# Side-chain swaps in a nanobody against a pyrin domain-containing protein

The target was a pyrin domain-containing protein from Percomorphaceae.

Target sequence: MSSDPEEILLGILEDLGHEDFDNFQWYLWHDRVLEGFKSIPKSKLEGLDRKNTVDEMIQAYSIHTLKVTKMVLEKMKMMGLWEKHEKKIPKPEGKSWKHENLMMF

Starting nanobody, numbered sequentially along the chain: QVQLVESGGGLVQPGGSLRLSCAASGFTIGFYHMYWVRQAPGKGPEWLSHMYALVDATKYTDSVKGRFTISRDNAKNTLYLQMNSLKPDDTAVYYCVATRWRQRDRLYWGQGTQVTVSS

Predicted complex (target, then binder):
């Protein structure tokens, strides 16, 4: 069953313990750690809870937000967490065409 | 200020095609869940298609699957609805609707554009 991408990201961050969440934010604010993406300044992330961290990532990365999430989890050696949530990501039209749950509108 | 402006409606013969546009201003279209909704005279609104925020995933109601295609151009901040194989039953006012993840009780509606499918 597909979920909203924002909820999927929040779920990932909520599955991180305190130390791992701090490390996740650390990767977001360090330059050159995320190839092809600029860092989010430490001042915008330090002390931020998981929901507000999702908002900052959406602002910074837009349609690449989940790609950046995957990159950070890969660097943290936590790809199992990514794989747990990845199947919930809504698929492009050609792959998910026959879904019946449009009445969620 | 958030604004959605639909265009591209008109009179078309059955079997014809139209492409509707929804130009967004005051927000970045890729951050929002975007929808096309239509309302025919004397009927309630019908939610036709959904373009997910953040990803390229889409959904359609059964009545338009295979005939209509929703798409998004992030560079132009514009949502589209390509409408093919139009039928008289498709006659309606078509609206573009936007909502944001943490403010889902607030919907932003355009003014609508009339589509009339008639011989």

Every structure and outcome described here was computed, and none was measured.

## 1. Phe31Glu and Asp56Glu

The binder's Phe31, in CDR1, lay against target Ile58, Gln59 and Ser62, while Asp56, in CDR2, grazed target Pro92 and Glu93. In prediction, the double mutant looked like a far better binder than the starting design and became the incumbent.

Glu31 kept contact with target Ile58 and hydrogen-bonded to Ser62. Glu56 remained peripheral, and framework Asn74 reached target Ile63. Position 31 may suit something smaller than an aromatic ring, although neither swap was tested alone.

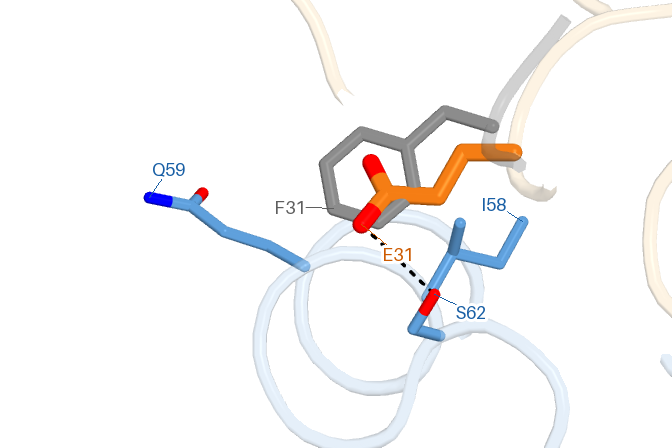
Phe31Glu beside target Ile58, Gln59 and Ser62, with the old side chain gray, the new one orange and target residues blue. In every panel, a dashed line is a polar contact in that particular model; the text goes by what most predictions agree on, which may be fewer bonds.

## 2. Lys59Gln and Arg102Glu

Lys59, in CDR2, brushed target Met103. Arg102, in CDR3, hydrogen-bonded to target Asn52 and the Lys51 backbone and formed a salt bridge with Asp55. The swaps were predicted to render the binder less potent than the incumbent.

Gln59 met target Trp97, but Glu102 lost the arginine's partners and sat near target Asp4. Trading a salt bridge for repulsion probably contributed.

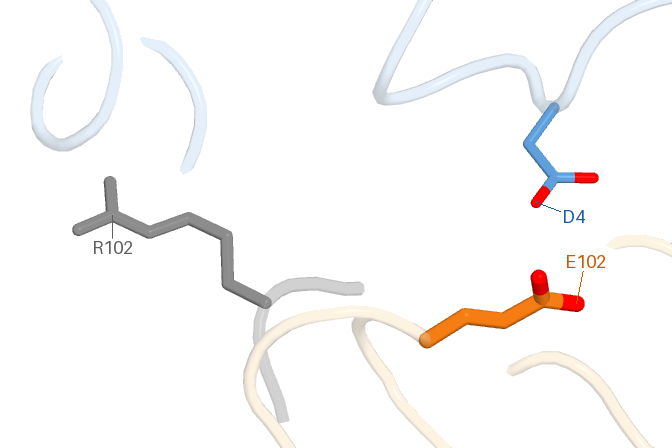
Arg102Glu near target Asp4, with the old binder laid onto the new pose.

## 3. Lys59Ser

This swap shortened the lysine that skimmed target Met103. The change seemed to hurt predicted binding, and the incumbent stayed.

Ser59 found no steady partner. Binder Ala57 lost target Lys91, although binder Trp47 and Leu107 gained target Leu102. These mixed changes did not clearly explain the result.

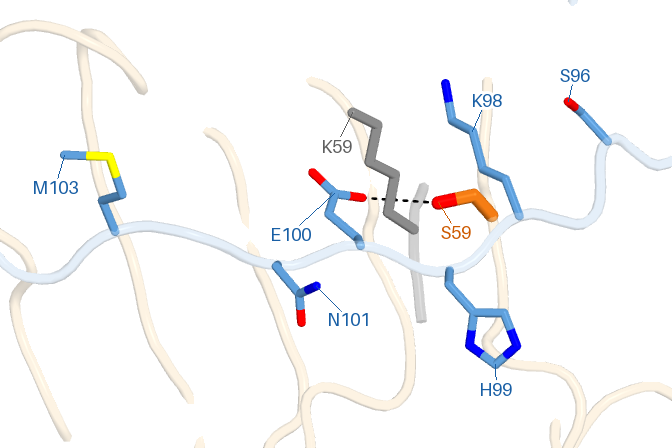
Lys59Ser with target residues including His99, Glu100, Asn101 and Met103.

## 4. Glu31Tyr and Arg104Ala

Glu31 had hydrogen-bonded to target Ser62, and Arg104, in CDR3, had paired with target Asp4. As modelled, the mutant looked like a far worse binder than the incumbent.

Tyr31 rested on target Ile58 and Gln59 without the serine bond, and Ala104 made no lasting contact. Both the added bulk and the lost salt bridge may have mattered.

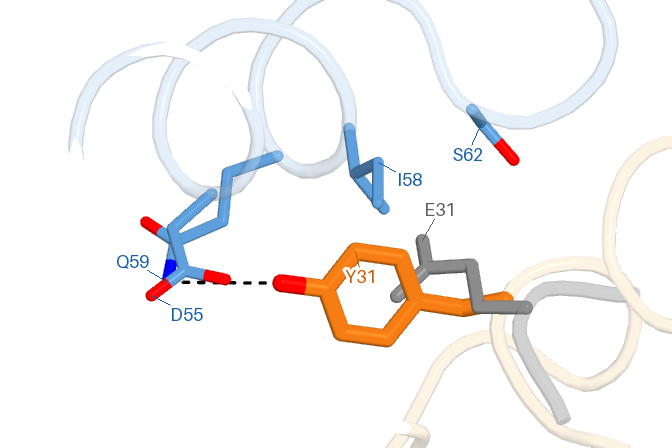
Glu31Tyr beside target Asp55, Ile58, Gln59 and Ser62.

## 5. Glu31Tyr and Ala53Pro

Glu31 adjoined target Ile58 and Ser62, whereas Ala53, in CDR2, scarcely reached target Pro5 and Glu6. Together the swaps were expected to make binding weaker than the incumbent's.

Tyr31 hydrogen-bonded to the backbone of target Gln59, but the binder shifted, parting its Leu54 from target Glu6 and its Asn74 from target Ile63. The bulky ring or the rigid proline could have disturbed the fit.

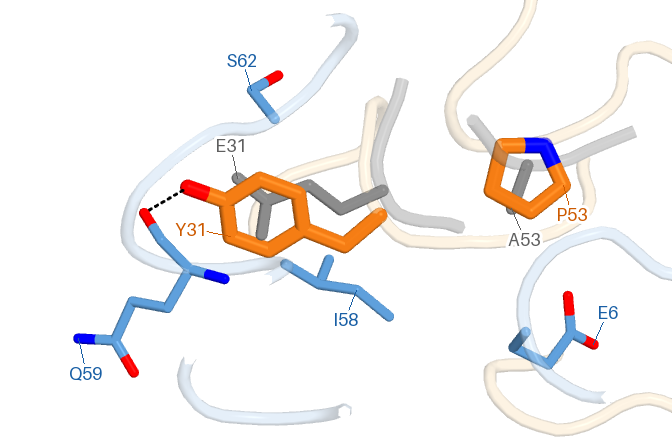
Glu31Tyr and Ala53Pro with target Glu6, Ile58, Gln59 and Ser62.

## 6. Ala53Met and Ala57Asn

Within CDR2, Ala53 lightly touched target Pro5 and Glu6, and Ala57 nestled against target Pro90 and Lys91. The changes seemed to hurt computed binding badly.

No reliable pose emerged, so contacts offered no explanation. The loop may have had little room for larger side chains.

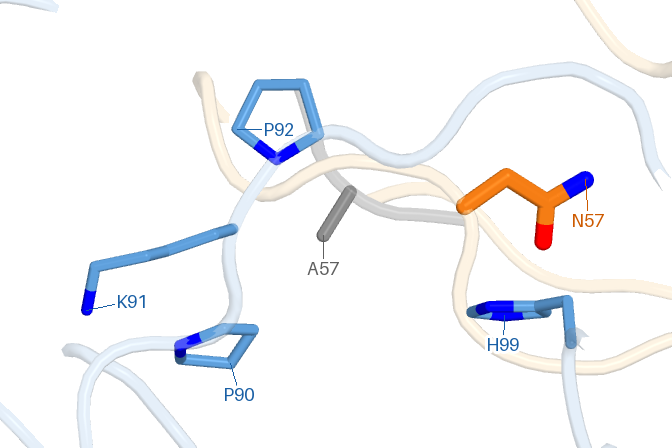
Ala57Asn laid onto the earlier design's pose, near target Pro90, Lys91, Pro92 and His99.

## 7. Glu31Phe and Thr58Ala

Glu31, the partner of target Ser62, reverted to phenylalanine, and binder Thr58, which had no steady contact, became alanine. The mutant looked like a worse binder than the incumbent in prediction.

Phe31 again covered target Ile58, Gln59 and Ser62 without the hydrogen bond, while Ala58 grazed target Glu93. This again suggested that rings suited position 31 poorly, though the second swap clouded the inference.

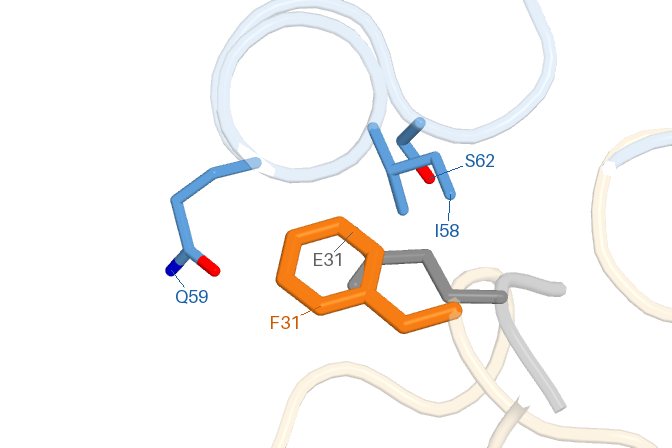
Glu31Phe beside target Ile58, Gln59 and Ser62.

## 8. His50Trp and Leu54Phe

In CDR2, His50 touched target Met103, and Leu54 sat among target Pro5, Glu6 and Ile58. The swaps were predicted to leave the binder far less potent than the incumbent.

The complex could not be modelled with confidence. Both side chains had grown, making crowding a possible cause.

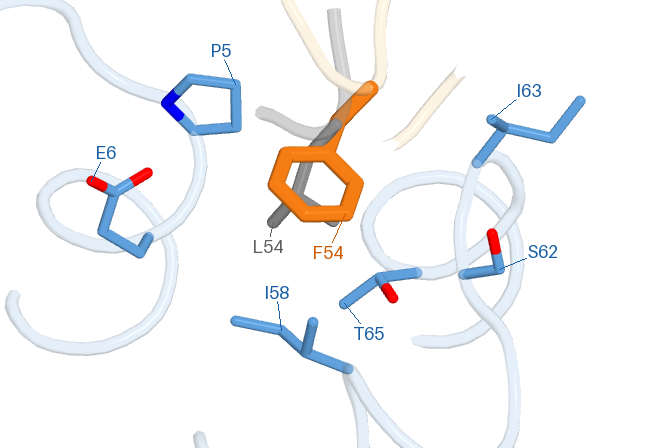
Leu54Phe with target residues including Pro5, Glu6, Ile58 and Ser62.

## 9. Lys59Asn and Arg100Tyr

Lys59 made glancing contact with target Met103, as did Arg100, in CDR3, with target Asp55 and Ile58. The changes seemed to damage predicted binding severely.

There was no dependable pose to interpret. Removing positive charges may have reduced attraction to this largely acidic site.

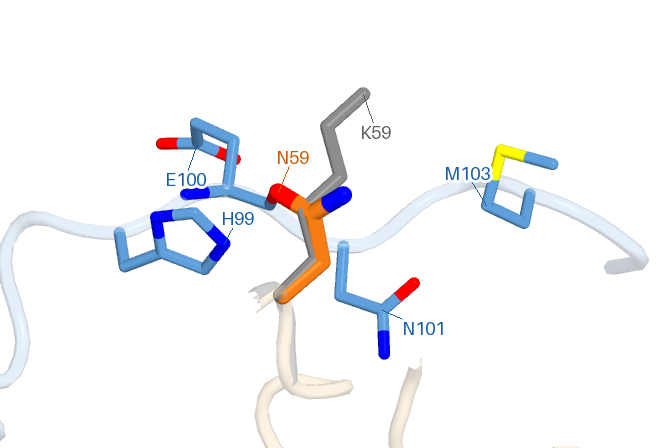
Lys59Asn laid onto the earlier design's pose, near target His99, Glu100, Asn101 and Met103.

## 10. Gln103Asp

Gln103, in CDR3, had no lasting contact with the target. The Gln103Asp mutant looked like a better binder in the calculations and became the incumbent, retaining Glu31 and Glu56.

Asp103 had no steady partner either, but binder Arg100 gained a salt bridge with target Asp55, and binder Trp101 moved its hydrogen bond from target Glu7 to Asp55. The swap probably acted indirectly, by adjusting the loop. Because the tryptophan had switched likewise in mutants 4 and 5, the salt bridge was the likelier benefit.

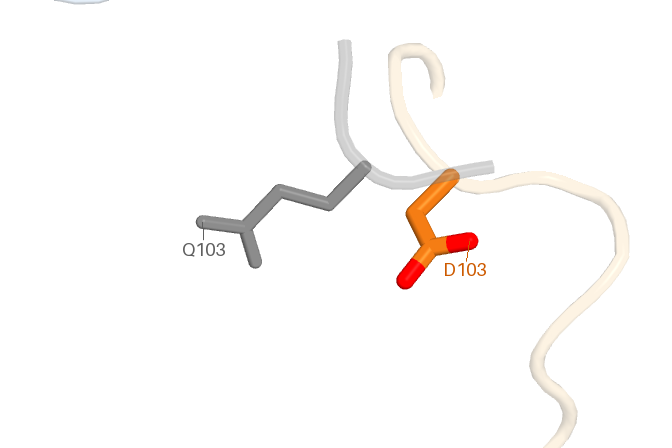
Gln103Asp, with no target residue close enough to be drawn.

## 11. His33Arg and Leu54Phe

His33, in CDR1, touched target Asp4 and hydrogen-bonded to Glu6, while Leu54 contacted target Pro5, Glu6 and Ile58. The pair was expected to make the binder much less potent than the new incumbent.

The pose shifted. Arg33 formed a salt bridge with target Asp4 but lacked the Glu6 bond, and Phe54 extended to target Ser62, Ile63, Thr65 and Leu66. Broader contact apparently did not repay the altered fit.

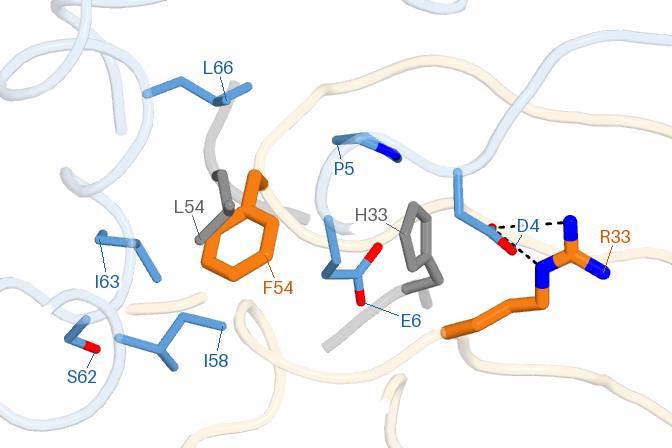
Leu54Phe and His33Arg with target residues including Asp4, Pro5, Glu6 and Ile58.

## 12. Tyr35Ile and Arg102Lys

Tyr35, in CDR1, leaned on target Trp97. Arg102 engaged target Asn52 and Asp55 despite the like charge of nearby Lys51. The changes seemed to hurt modelled binding greatly.

Lys102 kept the salt bridge but lost target Asn52, and Ile35 only brushed target Trp97. The binder moved, and its Glu31 and His33 lost their hydrogen bonds. Charge alone may not have sufficed at position 102, although the lost tyrosine could also have been responsible.

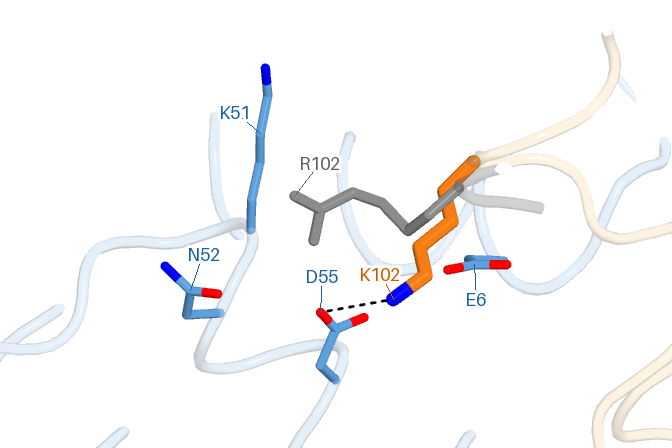
Arg102Lys with target Glu6, Lys51, Asn52 and Asp55.

## 13. Ala57Glu and Lys59Asp

Ala57 lay on target Pro90 and Lys91, and Lys59 now rested on target Trp97. The mutant looked like a far poorer binder than the incumbent in prediction.

Its placement was too uncertain to assign contacts. The added acids may have been repelled by target carboxylates such as Glu93.

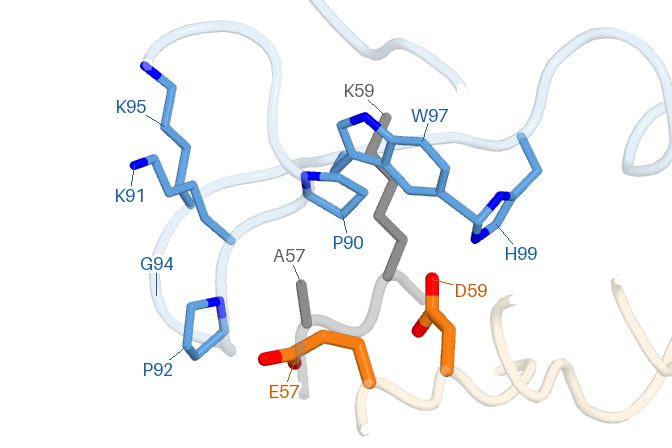
Ala57Glu and Lys59Asp with target residues including Pro90, Lys91 and Trp97.

## 14. Leu54Phe and Val55Ile

Both CDR2 residues touched target Pro5, and Leu54 also met target Glu6 and Ile58. The swaps were predicted to render binding far weaker than the incumbent's.

Phe54 added target Ser62, and Ile55 added target Ile89 and Pro90. However, binder Arg100 lost its salt bridge, and binder Glu31 and His33 lost packing contacts. Extra bulk in one loop plausibly unseated the others.

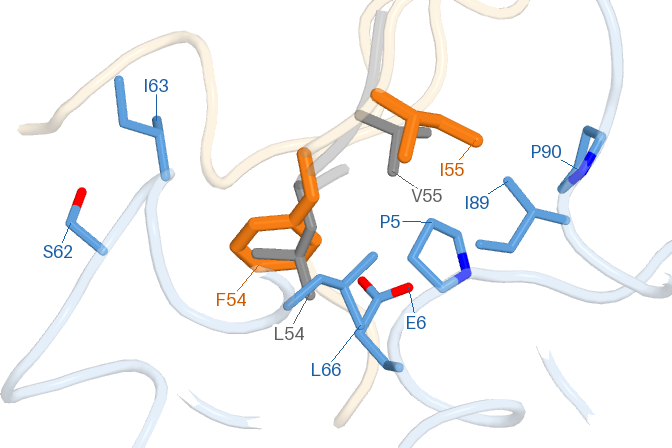
Leu54Phe and Val55Ile with target residues including Pro5, Ser62, Ile89 and Pro90.

## 15. Glu31Phe and Leu54Phe

Glu31 and Leu54 both bordered target Ile58, with the glutamate also bonded to target Ser62. The changes seemed to hurt computed binding sharply.

No trustworthy pose was obtained. Two rings may have crowded the same stretch of target helix.

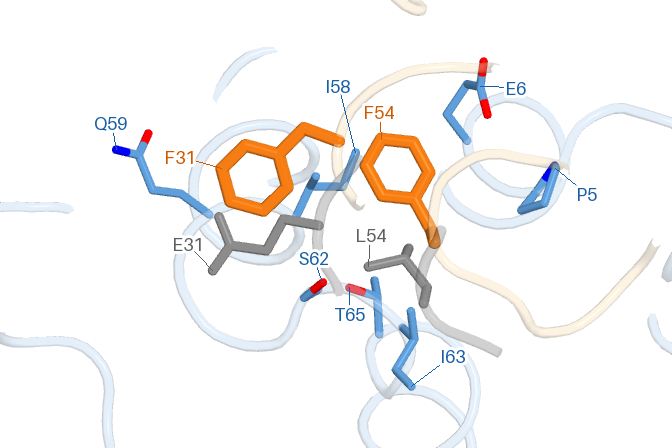
Leu54Phe and Glu31Phe with target residues including Pro5, Ile58, Gln59 and Ser62.

## 16. Tyr35Phe and Val55Pro

Tyr35 contacted target Trp97, and Val55 contacted target Pro5. As modelled, this mutant looked like a much worse binder than the incumbent.

Its contacts remained unresolved. Proline could have distorted CDR2, but a role for the missing tyrosine hydroxyl was not excluded.

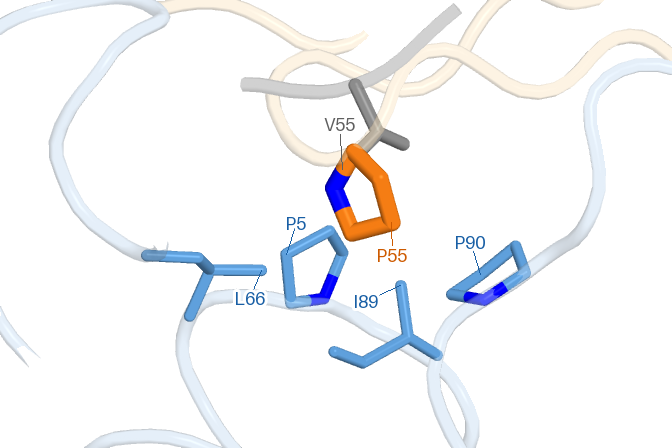
Val55Pro laid onto the earlier design's pose, near target Pro5, Leu66, Ile89 and Pro90.

## 17. Tyr52Gly and Leu54Trp

Tyr52, in CDR2, lay against target Pro90, and Leu54 against target Pro5, Glu6 and Ile58. The swaps were expected to leave the binder far less potent than the incumbent.

No convincing arrangement was found. Glycine may have loosened the loop while removing a ring contact, and tryptophan may have overfilled the leucine's place.

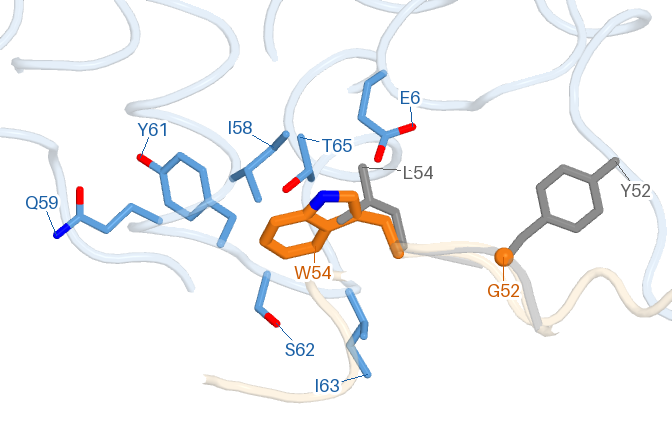
Leu54Trp and Tyr52Gly laid onto the earlier design's pose, near target residues including Glu6, Ile58 and Ser62.

## 18. Thr28Arg and Glu31Val

Thr28, in CDR1, just reached target Ser62, while Glu31 bonded to that serine and touched target Ile58. The changes seemed to help predicted binding, and the mutant became the incumbent.

Arg28 hydrogen-bonded to the backbone of target Gln59. Val31 lay on target Ile58 and Ser62 without a hydrogen bond, suggesting that modest size mattered more there than polarity. The gain in positive charge may also have helped, but neither swap could be credited alone.

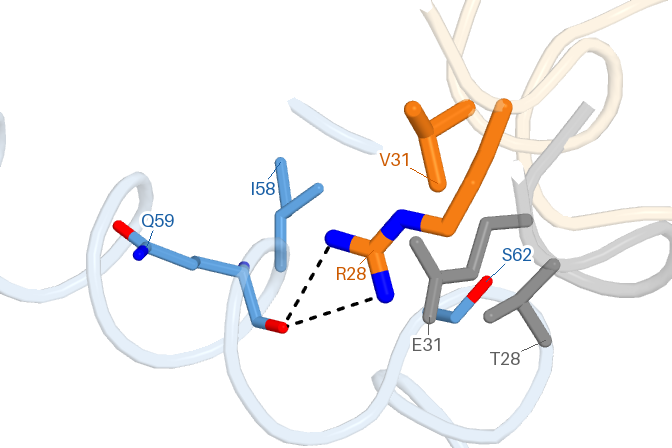
Glu31Val and Thr28Arg beside target Ile58, Gln59 and Ser62.

## What the predictions favored

Mutant 18 was the best overall and was predicted to bind far better than the starting nanobody. It carried Thr28Arg, Phe31Val, Asp56Glu and Gln103Asp.

Final sequence: QVQLVESGGGLVQPGGSLRLSCAASGFRIGVYHMYWVRQAPGKGPEWLSHMYALVEATKYTDSVKGRFTISRDNAKNTLYLQMNSLKPDDTAVYYCVATRWRDRDRLYWGQGTQVTVSS

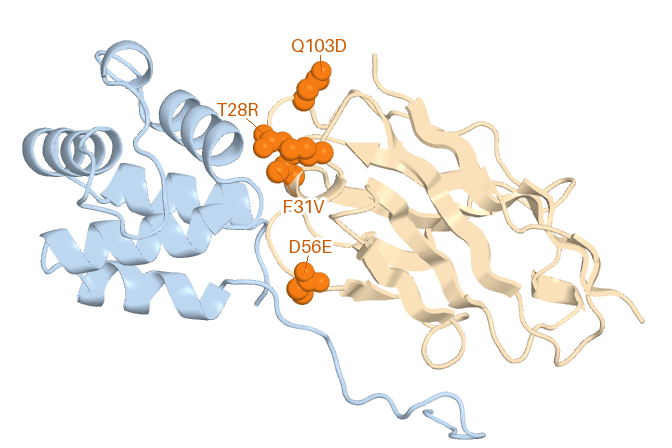
The whole final complex, with the target pale blue, the binder pale orange and side chains that differ from the start as orange spheres.

The predictions favored CDR3 arginines facing the target's acids: Arg100 and Arg102 at target Asp55, and Arg104 at target Asp4 and Glu7. Binder Trp101, never swapped, supplied a broad aromatic contact that included target Leu10 and Val54. Aspartate at binder position 103 appeared to support this loop indirectly.

In CDR1, the favored combination was arginine at 28 reaching the target backbone, a nonaromatic residue at 31 against target Ile58 and Ser62, and histidine at 33 bonded to target Glu6. In CDR2, it was aliphatic Leu54 and Val55 over target Pro5, with aromatic Tyr52 and small Ala57 against target Pro90.

The predictions disfavored mutants with aromatic rings at binder positions 31 or 54, larger residues or proline at 53, 55 or 57, or replacements for Lys59 or the interface arginines of CDR3, although most of this evidence came from paired swaps. Preserving the fit of all three loops was favored over enlarging any one contact.